Designing a minibinder against a DUF4365 domain-containing protein

The binder covers an alanine-rich helix on this Pseudomonadota protein, the loop and strand that follow it, and a neighboring pair of strands. The binder's helix lies along the target's helix, one of its strands runs beside the target's strands, and its acidic N-terminal loop reaches toward a helix near the target's C-terminus.

Target sequence: MDALLADSDTKEAYSIAYVCAVAASAGYAVATRHHDRDSIDLTIEAGESMRLKIDIQIKATVNLDGDGTTFRYALKQKNYDDLRIETQTPRILVVLHLPPEKEHWLTILDQELTLRNCAYWVCLTGLPVNDNQTSTTIDVPASNSFNTESLIELMRKSRSGRIS

Starting binder, 72 residues: DDDDERGEMELTFRFRYRDKDGEEVERWFKMTITAPREVREAAAEQLKEALAPLLRLFLKPNGGFSMDYELS

This is the structural model for those sequences.
Amino acid sequence: MDALLADSDTKEAYSIAYVCAVAASAGYAVATRHHDRDSIDLTIEAGESMRLKIDIQIKATVNLDGDGTTFRYALKQKNYDDLRIETQTPRILVVLHLPPEKEHWLTILDQELTLRNCAYWVCLTGLPVNDNQTSTTIDVPASNSFNTESLIELMRKSRSGRIS
Amino acid sequence: DDDDERGEMELTFRFRYRDKDGEEVERWFKMTITAPREVREAAAEQLKEALAPLLRLFLKPNGGFSMDYELS
Repeated sequence: MDALLADSDTKEAYSIAYVCAVAASAGYAVATRHHDRDSIDLTIEAGESMRLKIDIQIKATVNLDGDGTTFRYALKQKNYDDLRIETQTPRILVVLHLPPEKEHWLTILDQELTLRNCAYWVCLTGLPVNDNQTSTTIDVPASNSFNTESLIELMRKSRSGRIS
Repeated sequence: DDDDERGEMELTFRFRYRDKDGEEVERWFKMTITAPREVREAAAEQLKEALAPLLRLFLKPNGGFSMDYELS
């Protein structure tokens, strides 16, 4: 019991720190909106800016299978049903790929802090309703790295209310 | 506006703690911020607030954890 809660708390803290590092590198603020054991909802904001916002749901996983071009990720049906709906603030899913062993998530060496491995983003807005009960498998492009450069571009696109 | 005033600045985070042998340890790392000047300190502070609890979980300090940052 305690070990499971501690692992969930660590995964949550890690996911928030990862997004905050990317956001900080671009000078954006991060606000926590809602989170549970499986996912975290965050808003990334710029400046004075009701105009520059993006809503993010983070999923951290040790399993991210792909063919080098596209990852396939099984998203809980509730999250798919929520994220496909168009909203005034654009929304994306961020999938954070973790090493299997927690000891490898964060490495501290001489003058270096490394957060492993990578995160990827995808926009699900407008995808079709389906009647799945448990999950929907989605495609996450391997080229959609979630990093400083891509976040700046995503935030620029959010100005118009459309990401894709 | 967000695009008009971006520049690069180096941010250094320093943290200190007591290790399992009771010895004081100090570590640091750097990152580059590509951001408007007026938001750099707020972004750094928010990242510190996110990293500190994470570092406490991974380092398991035997007391004395603190973390600060410096804009160069």

All structures and binding effects here are model predictions, not experimental findings. Each design is made from, and compared with, the best design so far. Residues belong to the binder unless marked as the target's.

The first design makes the strand substitutions T32->K and T34->N. T32 only grazes target S25, while T34 forms a backbone hydrogen bond with it. Computed binding goes up, and both substitutions are carried forward. K32 and N34 meet target S25 just as the threonines did, so the contacts do not explain the gain.

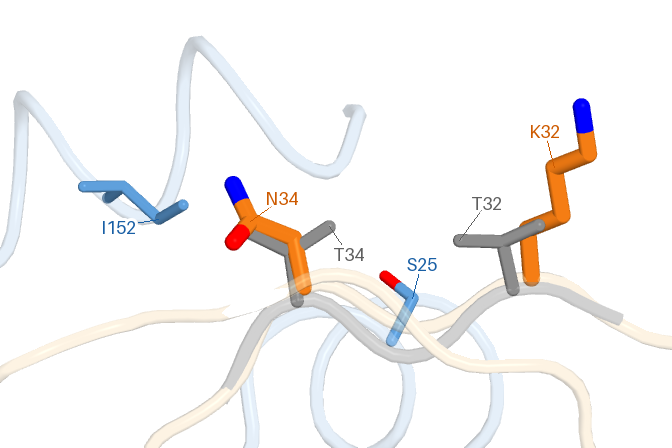
T32->K and T34->N near target S25 and I152, with old side chains gray, new ones orange and target residues blue. Here and below, any dashes link polar atoms that lie close in one sampled model; only those that persist from model to model count as bonds in the text.

Next come R27->E, at a strand residue resting on target I108, and A43->T, at a helix residue against target A24 and G27. Affinity is expected to fall sharply, and the binder cannot be placed with confidence. Threonine may crowd a tight spot, or glutamate may be repelled by nearby target D110.

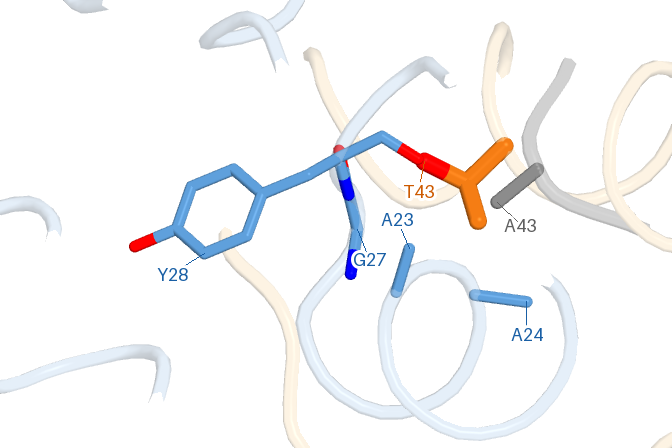
A43->T, overlaid on the earlier pose, with target A23, A24, G27 and Y28.

R6->L changes a loop arginine that hydrogen-bonds to target Y28 and the backbone of target A26 and touches target I152. It comes with I33->P, on the strand against target S25. The pair is predicted to destabilize the complex. L6 makes no lasting contact, P33 only skims the target, and N34 loses its backbone bond. Leucine cannot replace arginine's hydrogen bonds, and proline probably distorts the strand.

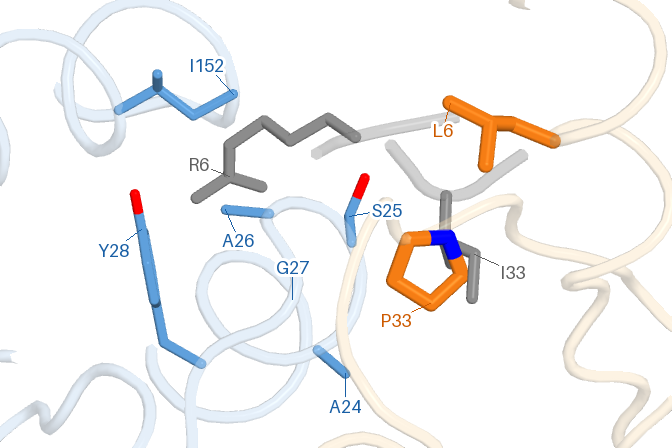
R6->L and I33->P beside target A24 to Y28 and I152.

Another design combines D2->E and F15->K. In the best design so far, D2 forms a salt bridge with target R159, and the strand residue F15 lies against target I108. Computed binding drops steeply. E2 loses the bridge, K15 hardly reaches target I108, and R27 loses its contact there too. A charge in place of an aromatic ring may unsettle this hydrophobic patch, though either substitution could be responsible.

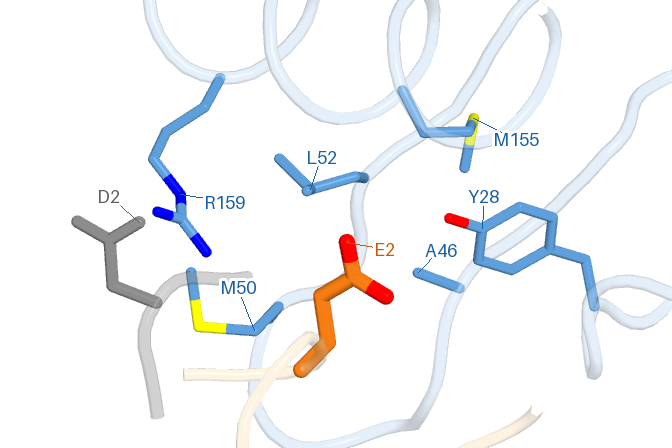
D2->E near target Y28, L52 and R159, with the old binder overlaid on the new pose.

R27->Y and F29->Y put tyrosines on the strand, where R27 meets target I108 and F29 meets target E112 and L113. They are expected to reduce affinity greatly. Y27 keeps its contact, and Y29 spreads across target I108, L109 and Q111 as well, hydrogen-bonding to the backbone of target L109. However, W28 and L55 lose contacts, so accommodating the hydroxyl may shift its neighbors.

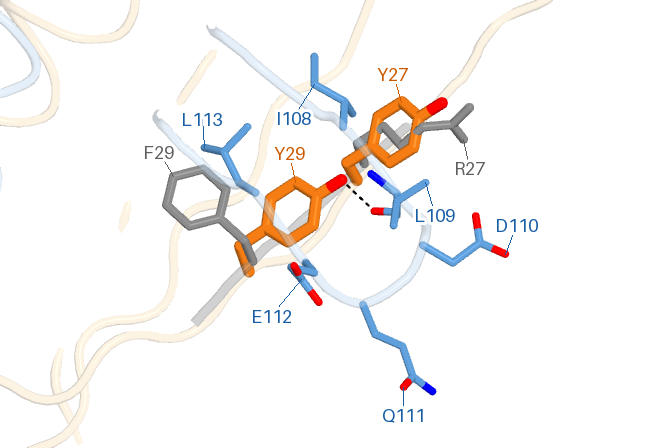
R27->Y and F29->Y along target I108 to L113.

R6->K and R27->L replace the arginine at target A26, Y28 and I152 and the one at target I108. The prediction is a much less stable complex. L27 still touches target I108, but K6 finds no lasting partner. Positive charge alone appears insufficient at position 6, perhaps because lysine lacks arginine's reach and branched hydrogen-bonding group.

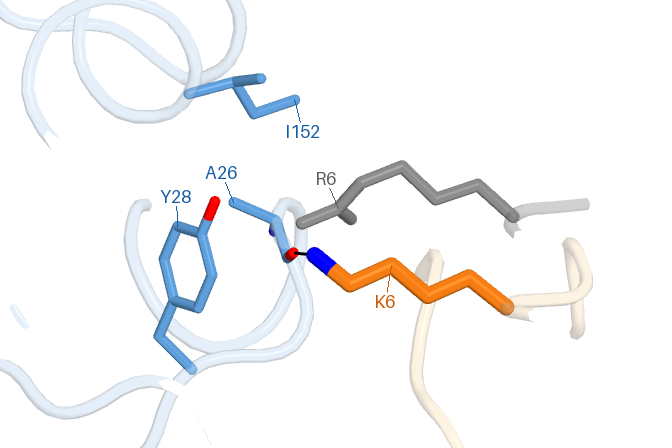
R6->K with target A26, Y28 and I152.

On the helix, A50->S changes a residue facing target A17 and C20, and L54->D changes one nestled among target A13, Y14 and L106. Computed binding goes down heavily, with no reliable bound arrangement. Burying a carboxylate in this nonpolar pocket is a likely cost, and serine may add to it.

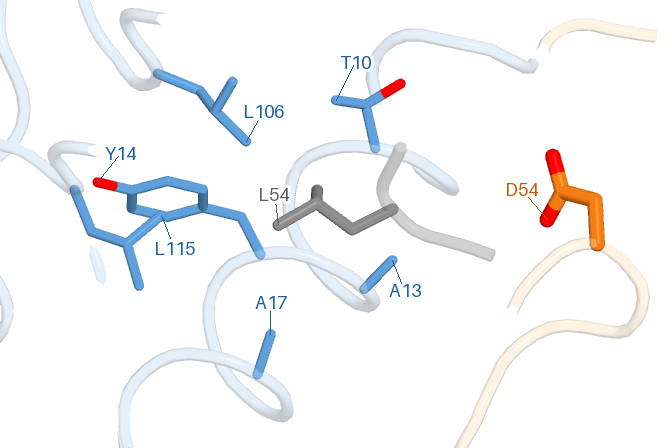
L54->D, overlaid on the earlier pose, among target A13, Y14, A17 and L106.

I33->V shortens the side chain on target S25, while A43->L enlarges the one on target A24 and G27. Together they are predicted to destabilize the complex severely. V33 touches target A24 instead, and L43 extends over target G27, Y28 and A29. V39 and L47 lose contacts, suggesting that leucine props the helix away from the surface.

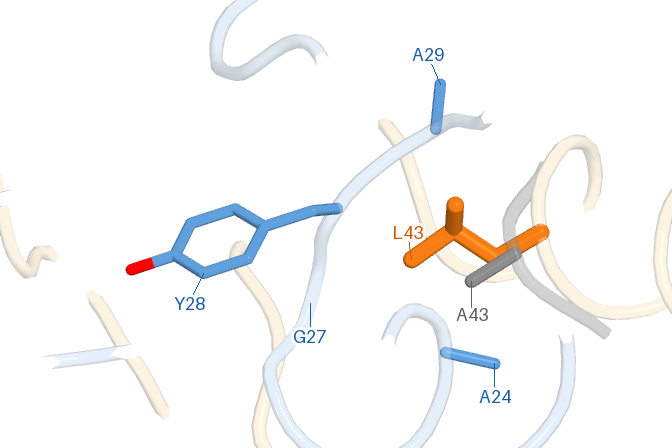
A43->L against target A24, G27, Y28 and A29.

F15->Y and W28->S alter strand residues that touch target I108 and Q111, respectively. This design is expected to enhance affinity and becomes the best design so far, keeping both substitutions. Y15 only brushes the target, but S28 makes backbone hydrogen bonds with target D110 and E112, and R27 gains a salt bridge to target D110. Removing the bulky tryptophan may let the strands pair more closely, although its effect cannot be separated from that of Y15.

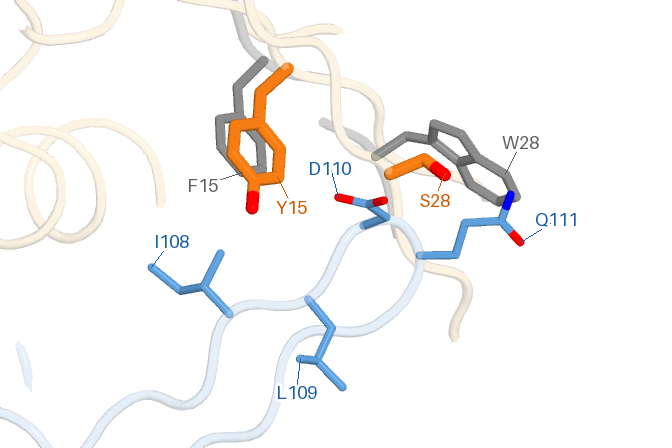
F15->Y and W28->S beside target I108 to Q111.

I33->M changes the contact with target S25, and P53->R replaces a helix residue with no lasting target contact. Computed binding is essentially unchanged, and neither is kept. M33 touches target A24 and R53 forms a salt bridge with target E12, but R6 loses its hold on target Y28 and I152. The gains and losses may cancel.

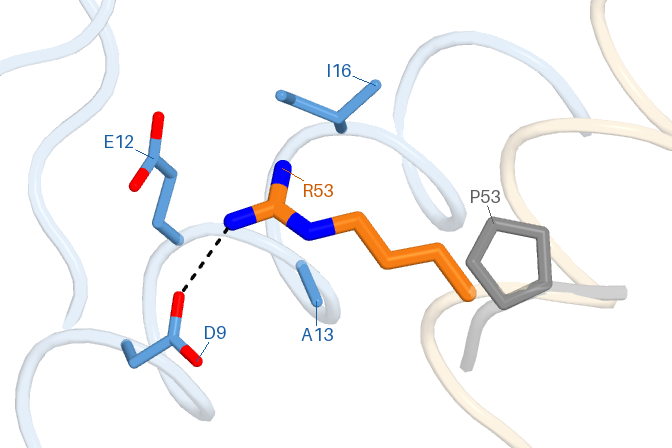
P53->R near target D9, E12, A13 and I16.

R6->P is paired with M31->H, changing the loop's link to target A26, Y28 and I152 and a strand residue lying on target S25. A large loss of affinity is expected. H31 hydrogen-bonds to target S25 and the backbone of target A21, while P6 makes no persistent contact. The new bonds may not repay both the loss of arginine and the burial of a polar ring.

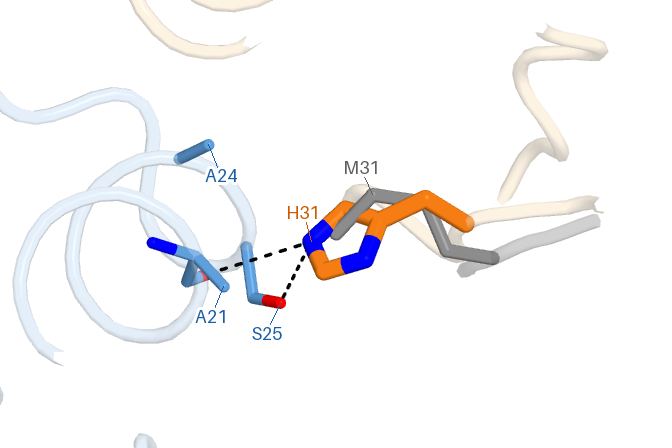
M31->H with target A21, A24 and S25.

V39->E and Q46->V both lie on the helix. V39 touches target G27, and Q46 lies against target A29 and V30, hydrogen-bonding to the latter's backbone. Computed binding goes down. E39 still reaches target G27 and V46 touches target C20 and V30, but the hydrogen bond disappears and L47 loses contacts. Valine probably leaves that backbone without a polar partner.

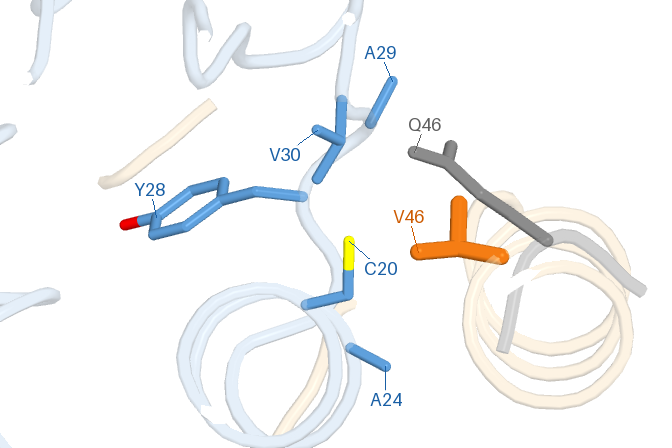
Q46->V near target C20, A24, A29 and V30.

The next design combines R27->E with F29->Y. R27 now touches target I108 and forms the salt bridge with target D110, while F29 rests on target E112 and L113. The substitutions are predicted to destabilize the complex markedly. Y29 keeps those contacts, but E27 disengages and S28 loses its backbone bonds. Repulsion from target D110 plausibly opens the strand pairing.

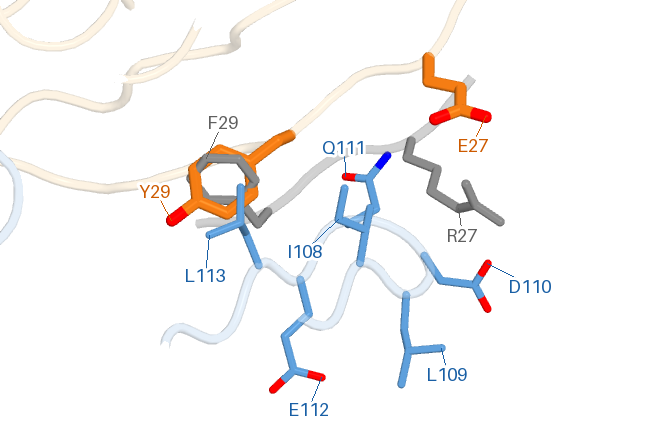
R27->E and F29->Y along target I108 to L113.

A35->S changes a strand residue grazing target A26 and G27, and A43->F changes the alanine against target A24 and G27. Computed binding falls a long way. S35 remains marginal, while F43, like leucine before it, spreads over target G27, Y28 and A29 as V39 loses contact. Again, position 43 seems short of room.

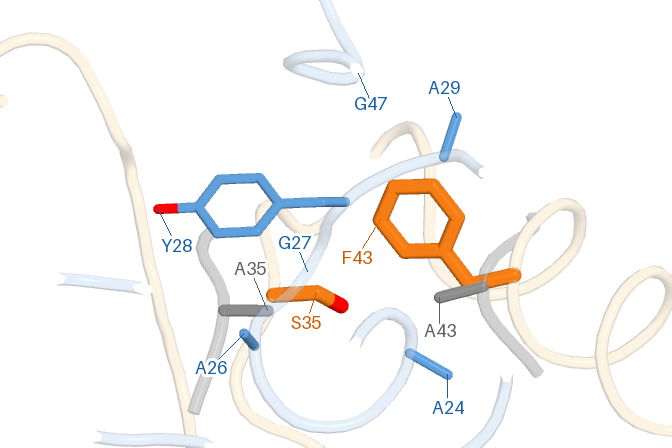
A35->S and A43->F by target A24 and A26 to A29.

F29->Y, at target E112 and L113, is next joined by L51->F, at a helix residue just within reach of target A17 and L113. These are expected to reduce affinity substantially. Y29 trades target E112 for target Q111, and F51 contacts target A17, A21, L113 and L115, while R6 and R27 lose contacts. Extra bulk around target L113 may displace the binder.

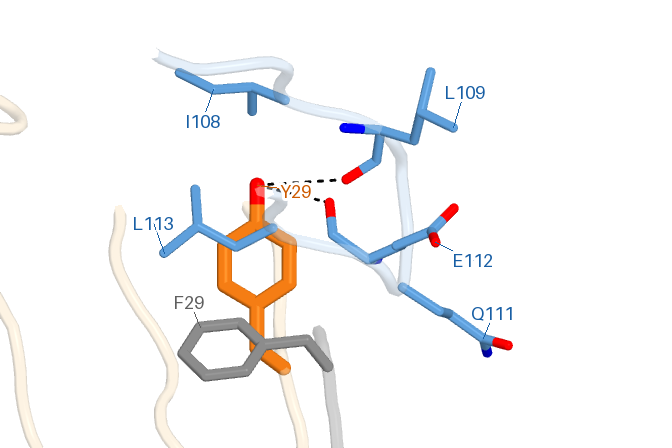
F29->Y with target I108, L109 and Q111 to L113.

Another design pairs F29->Y, again at target E112 and L113, with V39->A, at target G27. The complex is predicted to be far less stable. Both positions retain their contacts and Y29 adds target Q111, but R27 leaves target I108 and S28 loses its bond to target E112. Every design containing Y29 fares much worse, which suggests the hydroxyl fits poorly, though it never appears alone.

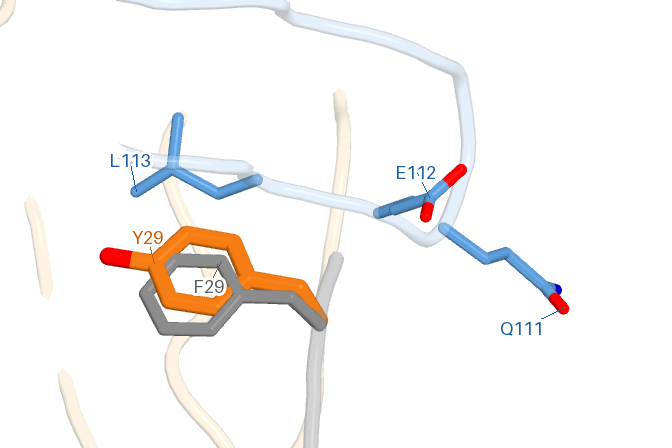
F29->Y beside target Q111, E112 and L113.

L51->T and L57->F replace helix leucines, one grazing target A17 and L113 and the other touching target T10. Computed binding goes down sharply. T51 contacts target L113 and F57 reaches target L5 as well as target T10, but L47, A50 and L54 each lose a contact with the target's helix. The binder's helix may have shifted out of its close fit.

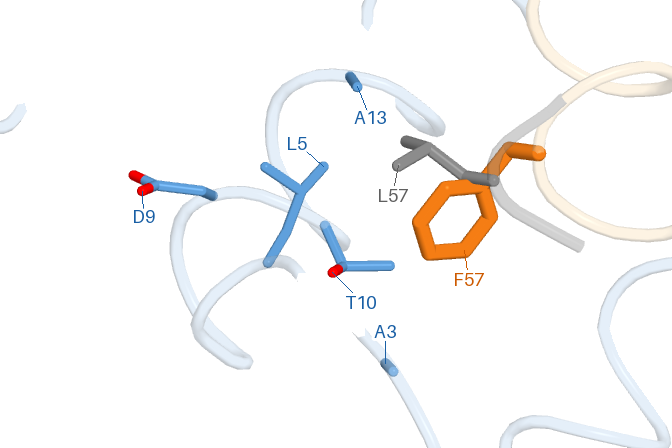
L57->F near target L5, D9, T10 and A13.

The best design overall carries F15->Y, W28->S, T32->K and T34->N. It is expected to have higher affinity than the starting binder, and its interface is predicted with confidence.

Final sequence: DDDDERGEMELTFRYRYRDKDGEEVERSFKMKINAPREVREAAAEQLKEALAPLLRLFLKPNGGFSMDYELS

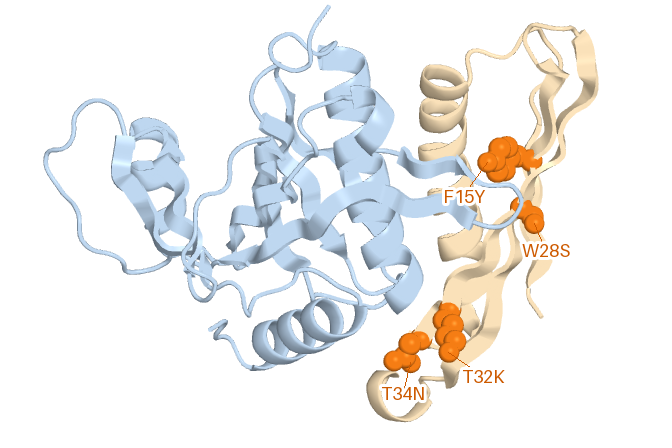
The final complex, with the target pale blue, the binder pale orange and the substituted side chains as orange spheres.

The predictions favor a helix that fits closely against the target's nonpolar face. That means small side chains at A43 and A50, hydrophobic ones at V39, L47, L54, L57 and F58, and a hydrogen-bonding Q46 at the backbone of target V30. On the strand, they favor R27 opposite target D110, a small residue at 28 alongside backbone pairing, phenylalanine at 29 against target L113, and an intact backbone bond from position 34 to target S25. In the loop, they favor R6 at target A26 and Y28, with aspartates facing target R156 and R159.

The changes to avoid appear to be bulk at 43, tyrosine at 29, charge at 15 or 54, proline at 33, and loss of either R6 or R27. Because substitutions come in pairs, these preferences are inferences, firmest at the repeatedly varied positions 6, 27, 29 and 43. New contacts alone do not reliably raise computed binding when established ones are lost.